Scientist: The target is a histidine kinase from Alcaligenaceae, possibly just one domain of it, and the binder is a nanobody.

Target sequence: MSNLTPLAALYQSVVQEELGLVARVDDDGDVLFRHPDLGTMFFSLSESDPEFMRLVYPSFVDANELGVTRLQLLEVVNAVNHGCKAVKLSVQAASGPTAGRVSASIESFVAAPDKLPAPELLRAIVARCVSAIRHSAGQVLKDALELSQGAAKPAK

Starting nanobody: QVQLVETGGGLVQPGGSLRLSCTASGFTGIDQALNWVRQAPGKGLEWLSGIFLSFGDTYYADSVKGRFTISRDNAKNTLYLQMNSLQPDDTAVYFCAKAGHGSGPHISDVDYMAYWGQGTQVTVSS

A model of the two together, with the target as the first chain:
């Protein structure tokens, strides 16, 4: 309690109450939790910008795991971004032979400038935000695997 | 004043094993993410593995999956990379790396890595 900012404490309590998950605040004031199906997700928070919510599902897949090229993954990601609400998917820069991993985020203003979000607003939306990320990430996986299976390749 | 220090590099024969260590200081390690990245001679940076320290979720590049294992010792704020079945093209300088303050606890995206160790050389040759 003594090391928590009001902003981090608000998000921690919302995650714990609404998602029923253990949520932890890191040294930077970010709020991390582990979704049972998705793994680690986090709210990236800044005290200088308390009205801005950023929920991130980081680095969940790359093209090699799906048996597709980087260009194919970029096209799938762009199509899912075009067809789905709320969620921004991005493909990280390639790093050596790694094709770049995909992250999903929801980034939005959820209060007036310099104001903490209303707790009831956050409680009303947080599960929907997580569900939206799960849906968009799932659609990327589905569409990329369907594309790779046109090449008749077993996954490993 | 985040500091990352790698040790454990050296010369090994093909098929051999090494364990690298990264000692981290200047942060508590709670709910942070740490990564292993390498740079082979004349090549760019290649992300290998990462871990979220709070929950222990681990991630691997496909090129090292099954051969390399990331782990940590919470009590000593130390990150490890166990490398098995090493081959000559694993020859590189190996770094541990961490994202900067305010960017979030990033895994794999080398463009977010603001803190790097000096690196430790691994050489695989007969």
């Amino acid at each position: 309690m003594s090391n928590l900012t009001p902003l981090a404490a608000l998000y921690q309590s919302v995650v714990q109450e609404e998602l029923g998950l253990v949520a932890r605040v890191d040294d930077d004031g970010d709020v991390l939790f582990r979704h049972p199906d998705l793994g680690t997700m986090f709210f990236s928070l800044s005290e200088s910008d308390p009205e801005f919510m950023r929920l991130v599902y980081p680095s969940f897949v790359d093209a090699n795991e799906l048996g597709v090229t980087r260009l194919q993954l970029l096209e799938v990601v762009n199509a899912v971004n075009h067809g789905c609400k709320a969620v921004k998917l991005s493909v990280q820069a390639a790093s050596g032979p790694t094709a770049g991993r995909v992250s999903a985020s929801i980034e939005s203003f959820v209060a007036a400038p310099d104001k903490l979000p209303a707790p009831e607003l956050l409680r009303a939306i947080v599960a929907r935000c997580v569900s939206a990320i799960r849906h968009s990430a799932g659609q990327v996986l589905k569409d990329a695997l369907e594309l790779s299976q046109g090449a008749a390749k077993p996954a490993k | 004043q985040v500091q990352l220090v790698e040790t454990g590099g050296g010369l090994v024969q093909p098929g051999g094993s090494l364990r690298l260590s990264c000692t981290a200081s200047g942060f508590t390690g709670i709910d942070q993410a740490l990564n292993w990245v390498r740079q082979a001679p004349g090549k760019g940076l290649e992300w290998l593995s990462g871990i979220f320290l709070s929950f222990g979720d681990t991630y691997y590049a496909d090129s090292v999956k099954g051969r390399f294992t990331i782990s940590r010792d919470n009590a000593k704020n130390t990150l490890y990379l166990q490398m098995n079945s090493l081959q000559p093209d694993d020859t590189a300088v190996y770094f541990c790396a961490k994202a900067g303050h305010g960017s979030g606890p990033h895994i794999s995206d080398v463009d977010y890595m603001a803190y790097w160790g000096q690196g430790t050389q691994v050489t695989v040759s007969s």

Where do they meet?

Colleague: On target strands bearing Leu32, Arg34, Thr40 and Phe42, along the acidic stretch from Asp26 to Asp30, and at nearby loops, including Pro58 and Ser59. Numbering is sequential along each chain, not by an antibody scheme. All structures and outcomes here are computed, not measured.

Scientist: The first candidate is I107L, in CDR3. Does it reduce binding to the target?

Colleague: Yes, it reduces predicted binding. The binder's Ile107 rests against target Ser59 and hydrogen-bonds to it through the backbone. The leucine variant cannot be placed reliably, so I can only infer that side-chain branching matters here. Isoleucine stays.

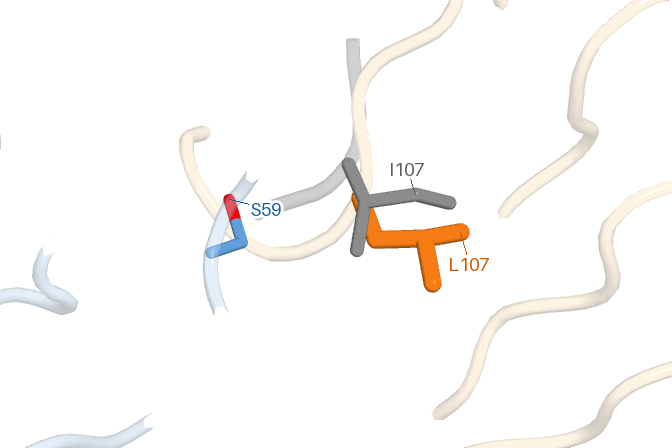
I107L beside target Ser59, with the old side chain gray, the new one orange and target residues blue. These views use one predicted model apiece and draw its polar contacts as dashes; the discussion ignores those that don't recur across predictions.

Scientist: Does T28Y, in CDR1, strengthen the binder's hold?

Colleague: No, predicted binding gets far weaker. The binder's Thr28 hydrogen-bonds to target Asp27 through both side chain and backbone. Tyrosine gives no trustworthy model of the complex; perhaps its ring carries the hydroxyl too far out for that close fit.

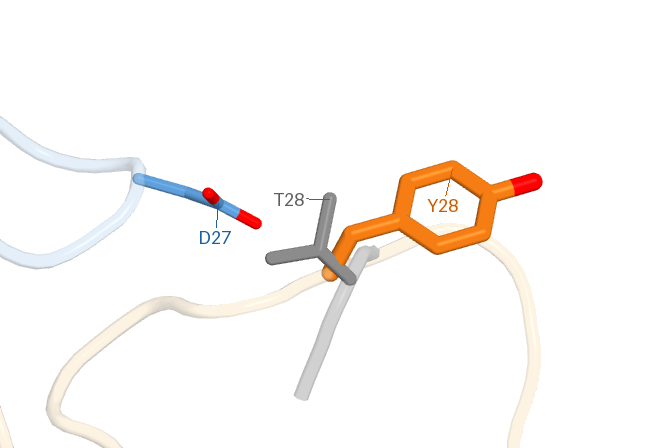
T28Y near target Asp27, with the variant laid onto the earlier design's pose.

Scientist: Claim: Q32K+H101K, in CDR1 and CDR3, binds about as well as the starting design. True or false?

Colleague: False; it is predicted to bind far better and becomes the running best. The binder's Gln32 only grazes the acidic stretch, whereas the positive Lys32 forms salt bridges with target Asp26, Asp28 and Asp30. Binder Lys101 lies against target Asp28 as the histidine does, but without its hydrogen bond, and nearby CDR3 contacts shift. The salt bridges are the likely explanation, though neither replacement is tested alone.

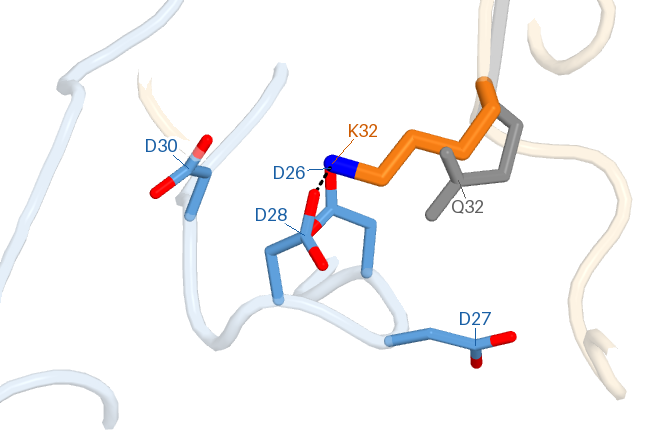
Q32K with target Asp26, Asp27, Asp28 and Asp30.

Scientist: Does adding F55P+G104A, in CDR2 and CDR3, reduce binding?

Colleague: Yes, predicted binding falls sharply. The binder's Phe55 lies across target Arg24, Leu32, Phe33 and Arg34, while its Gly104 just brushes target Phe42 and Arg54. The variant has no dependable placement. Proline removes a broad ring and restricts the backbone, but the alanine could share the blame.

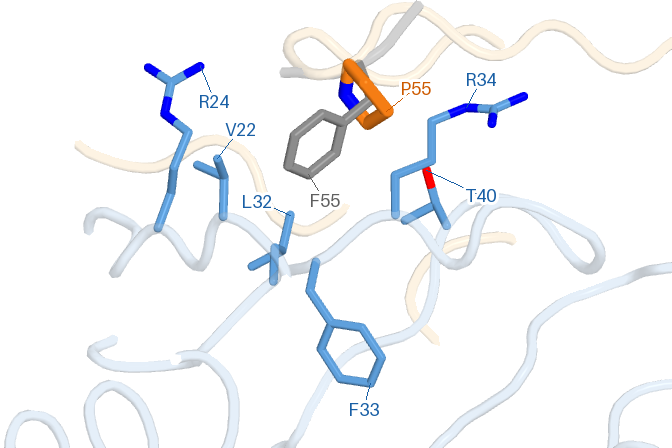
F55P, overlaid on the earlier design's pose, near target Arg24, Leu32, Phe33 and Arg34.

Scientist: Does D111S, in CDR3, tighten the hold?

Colleague: No, modelled binding stays roughly where it is. The binder's Asp111 hardly reaches target Ala93, and serine makes no lasting contact. Other CDR3 contacts rearrange with no net benefit, so the position seems peripheral. Aspartate stays.

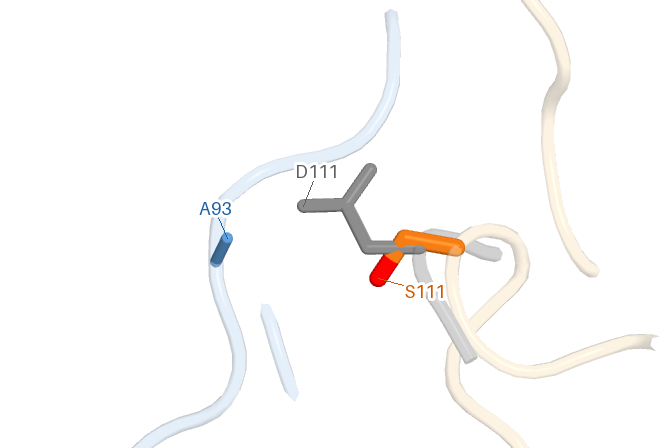
D111S near target Ala93.

Scientist: Claim: P105A, also in CDR3, and the running best bind about equally. True or false?

Colleague: True, about equally in the predictions. The binder's Pro105 sits against target Pro58, while alanine only skims target Phe42, and binder Ile107 stops leaning on target Ser59. Those contacts apparently add little. The running best is unchanged.

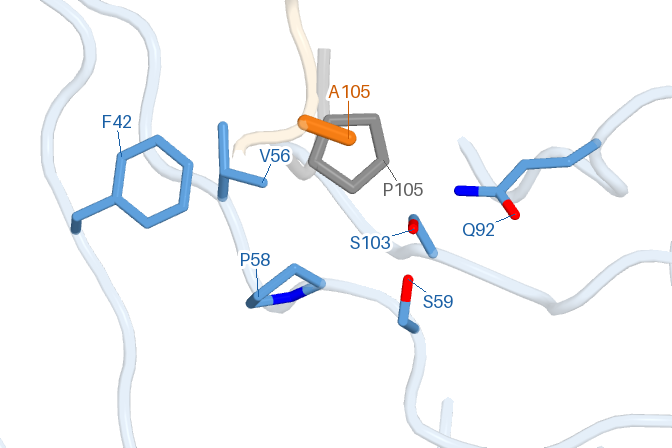
P105A with target residues including Phe42, Val56, Pro58 and Ser59.

Scientist: Does I107S reduce binding?

Colleague: Yes, the predicted loss is large. In the running best, Ile107 touches target Ser59 and its backbone bonds to target Gln92. With serine, the binding arrangement is uncertain. Since leucine also falls short, I infer that both hydrophobic bulk and isoleucine's particular shape count.

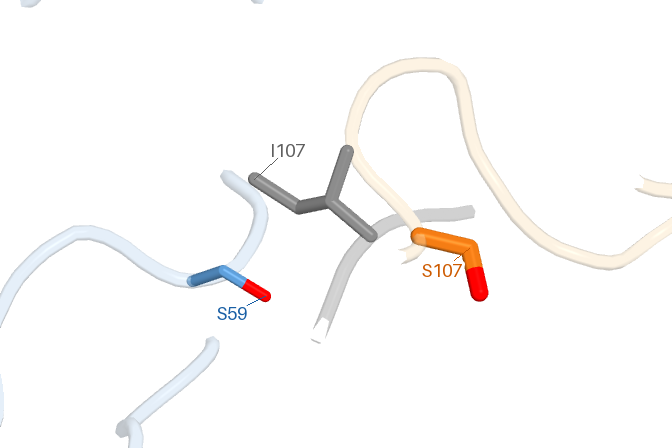
I107S beside target Ser59.

Scientist: Does S108F, next door, strengthen binding?

Colleague: Yes, it strengthens predicted binding and joins the running best. The binder's Ser108 hydrogen-bonds to target Ser59 and Gln92 and touches target Arg101. Phenylalanine instead settles against target Pro58 and Ser59, bonding to Gln92 through its backbone. Covering the proline with a ring may be worth more than the hydroxyl's bonds. Elsewhere, binder Phe52 reaches target Leu32 and binder Lys98 gains a salt bridge to target Asp28, which may also help.

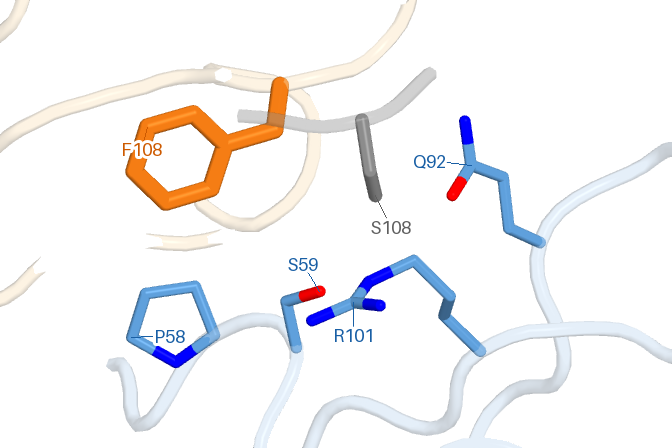
S108F with target Pro58, Ser59, Gln92 and Arg101.

Scientist: True or false: K98R, at the base of CDR3, binds about as well as that new running best?

Colleague: True, computed binding is about equal. Lysine and arginine each form the salt bridge to target Asp28, so either positive side chain seems to serve. Lysine is kept.

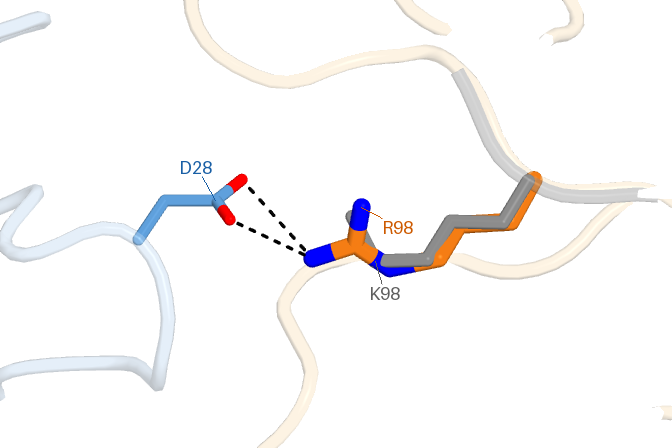
K98R beside target Asp28.

Scientist: Does F52M+D57E, both in CDR2, weaken binding?

Colleague: Yes, predicted binding is much weaker. The binder's Phe52 spans target Leu32, Thr40, Phe42 and Pro58, while methionine reaches only Thr40. At binder position 57, the longer glutamate keeps aspartate's hydrogen bonds to target Thr40 but loses the salt bridge to target Arg34. Either loss could matter, and this pair cannot separate them.

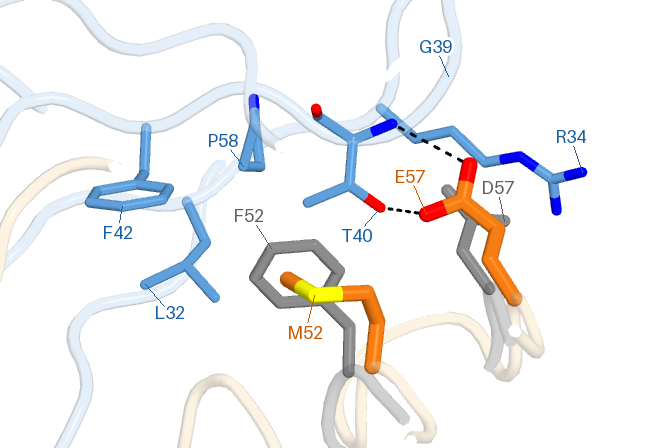
F52M+D57E with target Leu32, Arg34, Gly39, Thr40, Phe42 and Pro58.

Scientist: Does I30R+F55L, in CDR1 and CDR2, improve the grip?

Colleague: No, binding is expected to weaken. Binder position 30 keeps its backbone hydrogen bond to target Asp27. Leucine at binder position 55 touches target Leu32 and Thr40 but gives up the ring's contacts with Arg24, Phe33 and Arg34. That smaller footprint is a plausible cause, although binder Gly29 also loses its bond to target Asp27, and the new arginine may play a part.

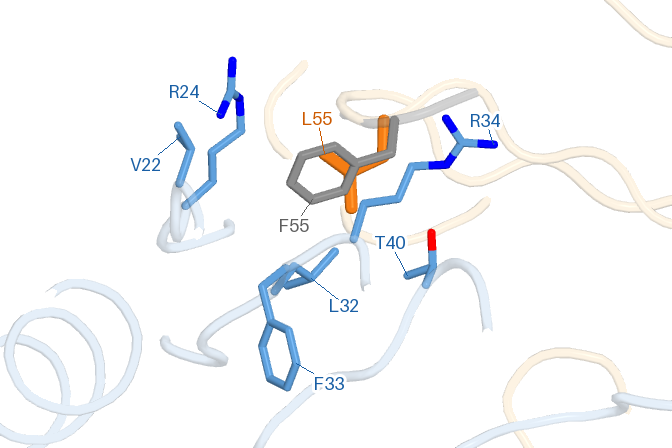
F55L with target residues including Arg24, Leu32, Phe33, Arg34 and Thr40.

Scientist: Claim: I30S+G104W and the running best bind about equally. True or false?

Colleague: False; the candidate is predicted to bind far worse. Binder Ser30 keeps the backbone link to target Asp27 and adds another. Where glycine scarcely touches, tryptophan presses on target Phe42, Ser44, Arg54, Val56, Ser105 and Glu107. Yet the binder loses its links from Lys98 to target Asp28, Gly102 to target Arg54 and Pro105 to target Val56. The bulky ring may displace CDR3, though its effect is not isolated.

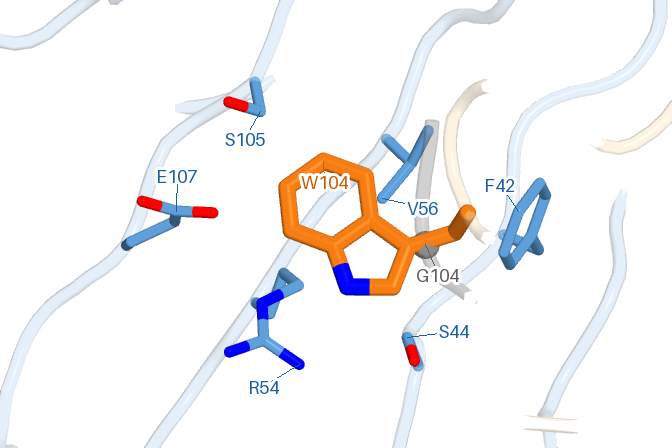
G104W with target Phe42, Ser44, Arg54, Val56, Ser105 and Glu107.

Scientist: Does F55W reduce binding?

Colleague: No, predicted binding holds. Tryptophan keeps phenylalanine's contacts with target Arg24, Leu32, Phe33 and Arg34 and adds Thr40, while binder Phe52 slips off target Leu32. Alongside the proline and leucine candidates, this suggests that a flat aromatic face suits the patch. With no gain, phenylalanine stays.

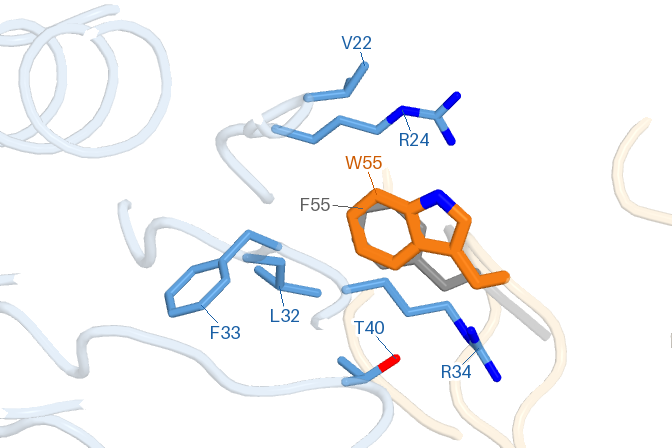
F55W with target residues including Arg24, Leu32, Phe33, Arg34 and Thr40.

Scientist: Does F52E strengthen the hold?

Colleague: No, modelled binding gets far weaker. Glutamate keeps contact with target Thr40 but loses Leu32, Phe42 and Pro58, and binder Lys98 loses its salt bridge. A charged group probably suits that largely nonpolar surface poorly. This time the loss traces to binder position 52 alone.

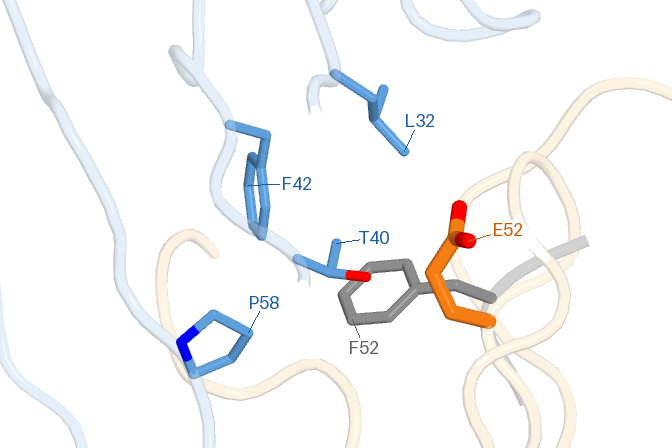
F52E with target Leu32, Thr40, Phe42 and Pro58.

Scientist: Claim: D31P, in CDR1, roughly matches the running best. True or false?

Colleague: False; it is predicted to bind better and is carried forward. The binder's Asp31 only grazes target Asp26, and proline only grazes target Asp26 and Asp27, so the contacts don't explain the gain. Removing a negative charge near the acidic stretch, or stiffening the loop, might.

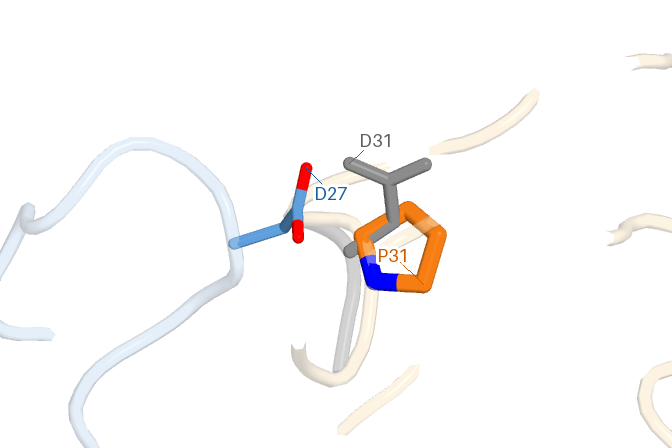
D31P near target Asp27.

Scientist: On that background, does K32F reduce binding?

Colleague: Yes, predicted binding drops steeply. Phenylalanine touches target Asp26, Leu32 and Phe42 just as the binder's Lys32 does, but cannot form the salt bridges to target Asp26, Asp28 and Asp30. That points to charge as the lysine's main contribution.

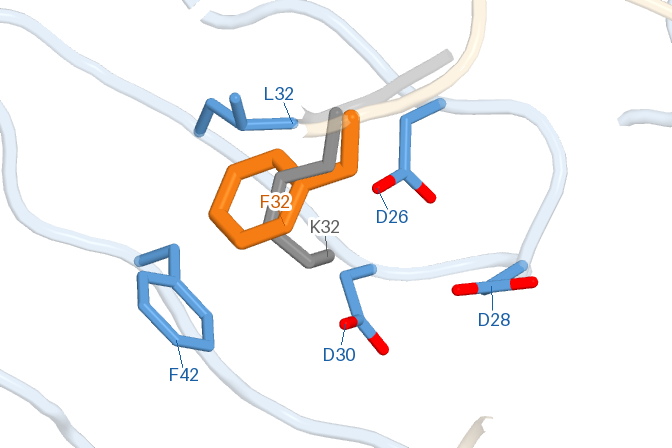
K32F with target Asp26, Asp28, Asp30, Leu32 and Phe42.

Scientist: Does D57Y strengthen binding?

Colleague: No, it is predicted to weaken it. The binder's Asp57 forms a salt bridge with target Arg34 and hydrogen-bonds to the side chain and backbone of target Thr40. Tyrosine merely brushes those residues, so the lost polar bonds are the likely cost.

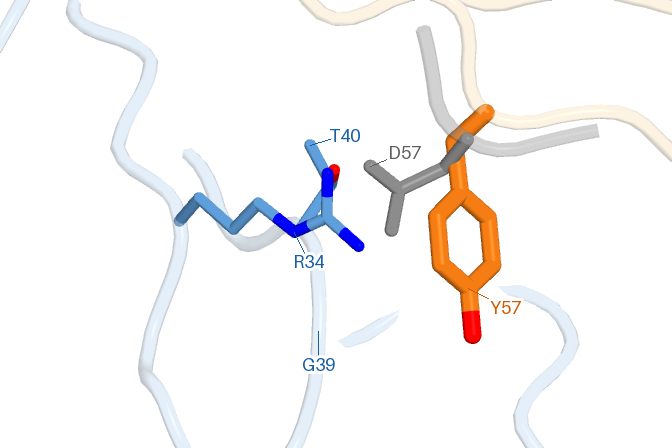
D57Y with target Arg34, Gly39 and Thr40.

Scientist: Which design comes out best overall?

Colleague: The one carrying D31P+Q32K+H101K+S108F. It is predicted to bind far better than the start, and its interface is modelled with confidence.

Its sequence: QVQLVETGGGLVQPGGSLRLSCTASGFTGIPKALNWVRQAPGKGLEWLSGIFLSFGDTYYADSVKGRFTISRDNAKNTLYLQMNSLQPDDTAVYFCAKAGKGSGPHIFDVDYMAYWGQGTQVTVSS

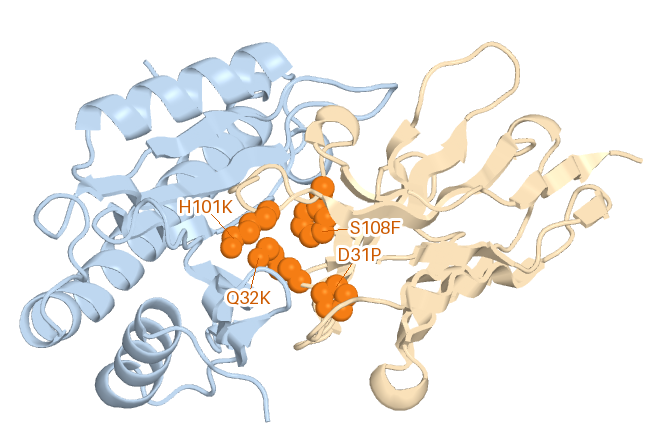
The final complex, with the target pale blue, the binder pale orange and side chains that differ from the start as orange spheres.

Scientist: So what does this target want from a binder?

Colleague: The predictions favor positive charge facing its acidic stretch, above all binder Lys32, with lysine or arginine at 98. In CDR1 they also favor Thr28, hydrogen-bonded to target Asp27, and proline over aspartate at 31. In CDR2 they favor phenylalanine at 52 on the nonpolar patch, an aromatic ring at 55, and the short, acidic Asp57 against target Arg34 and Thr40. In CDR3, Ile107 and Phe108 suit the surface around target Pro58 and Ser59.

They argue against removing the charge at binder position 32, placing an acid at 52, putting tyrosine at 28 or 57, or using leucine or serine at 107. Enlarging binder Gly104 also looks risky, though that evidence comes only from paired replacements.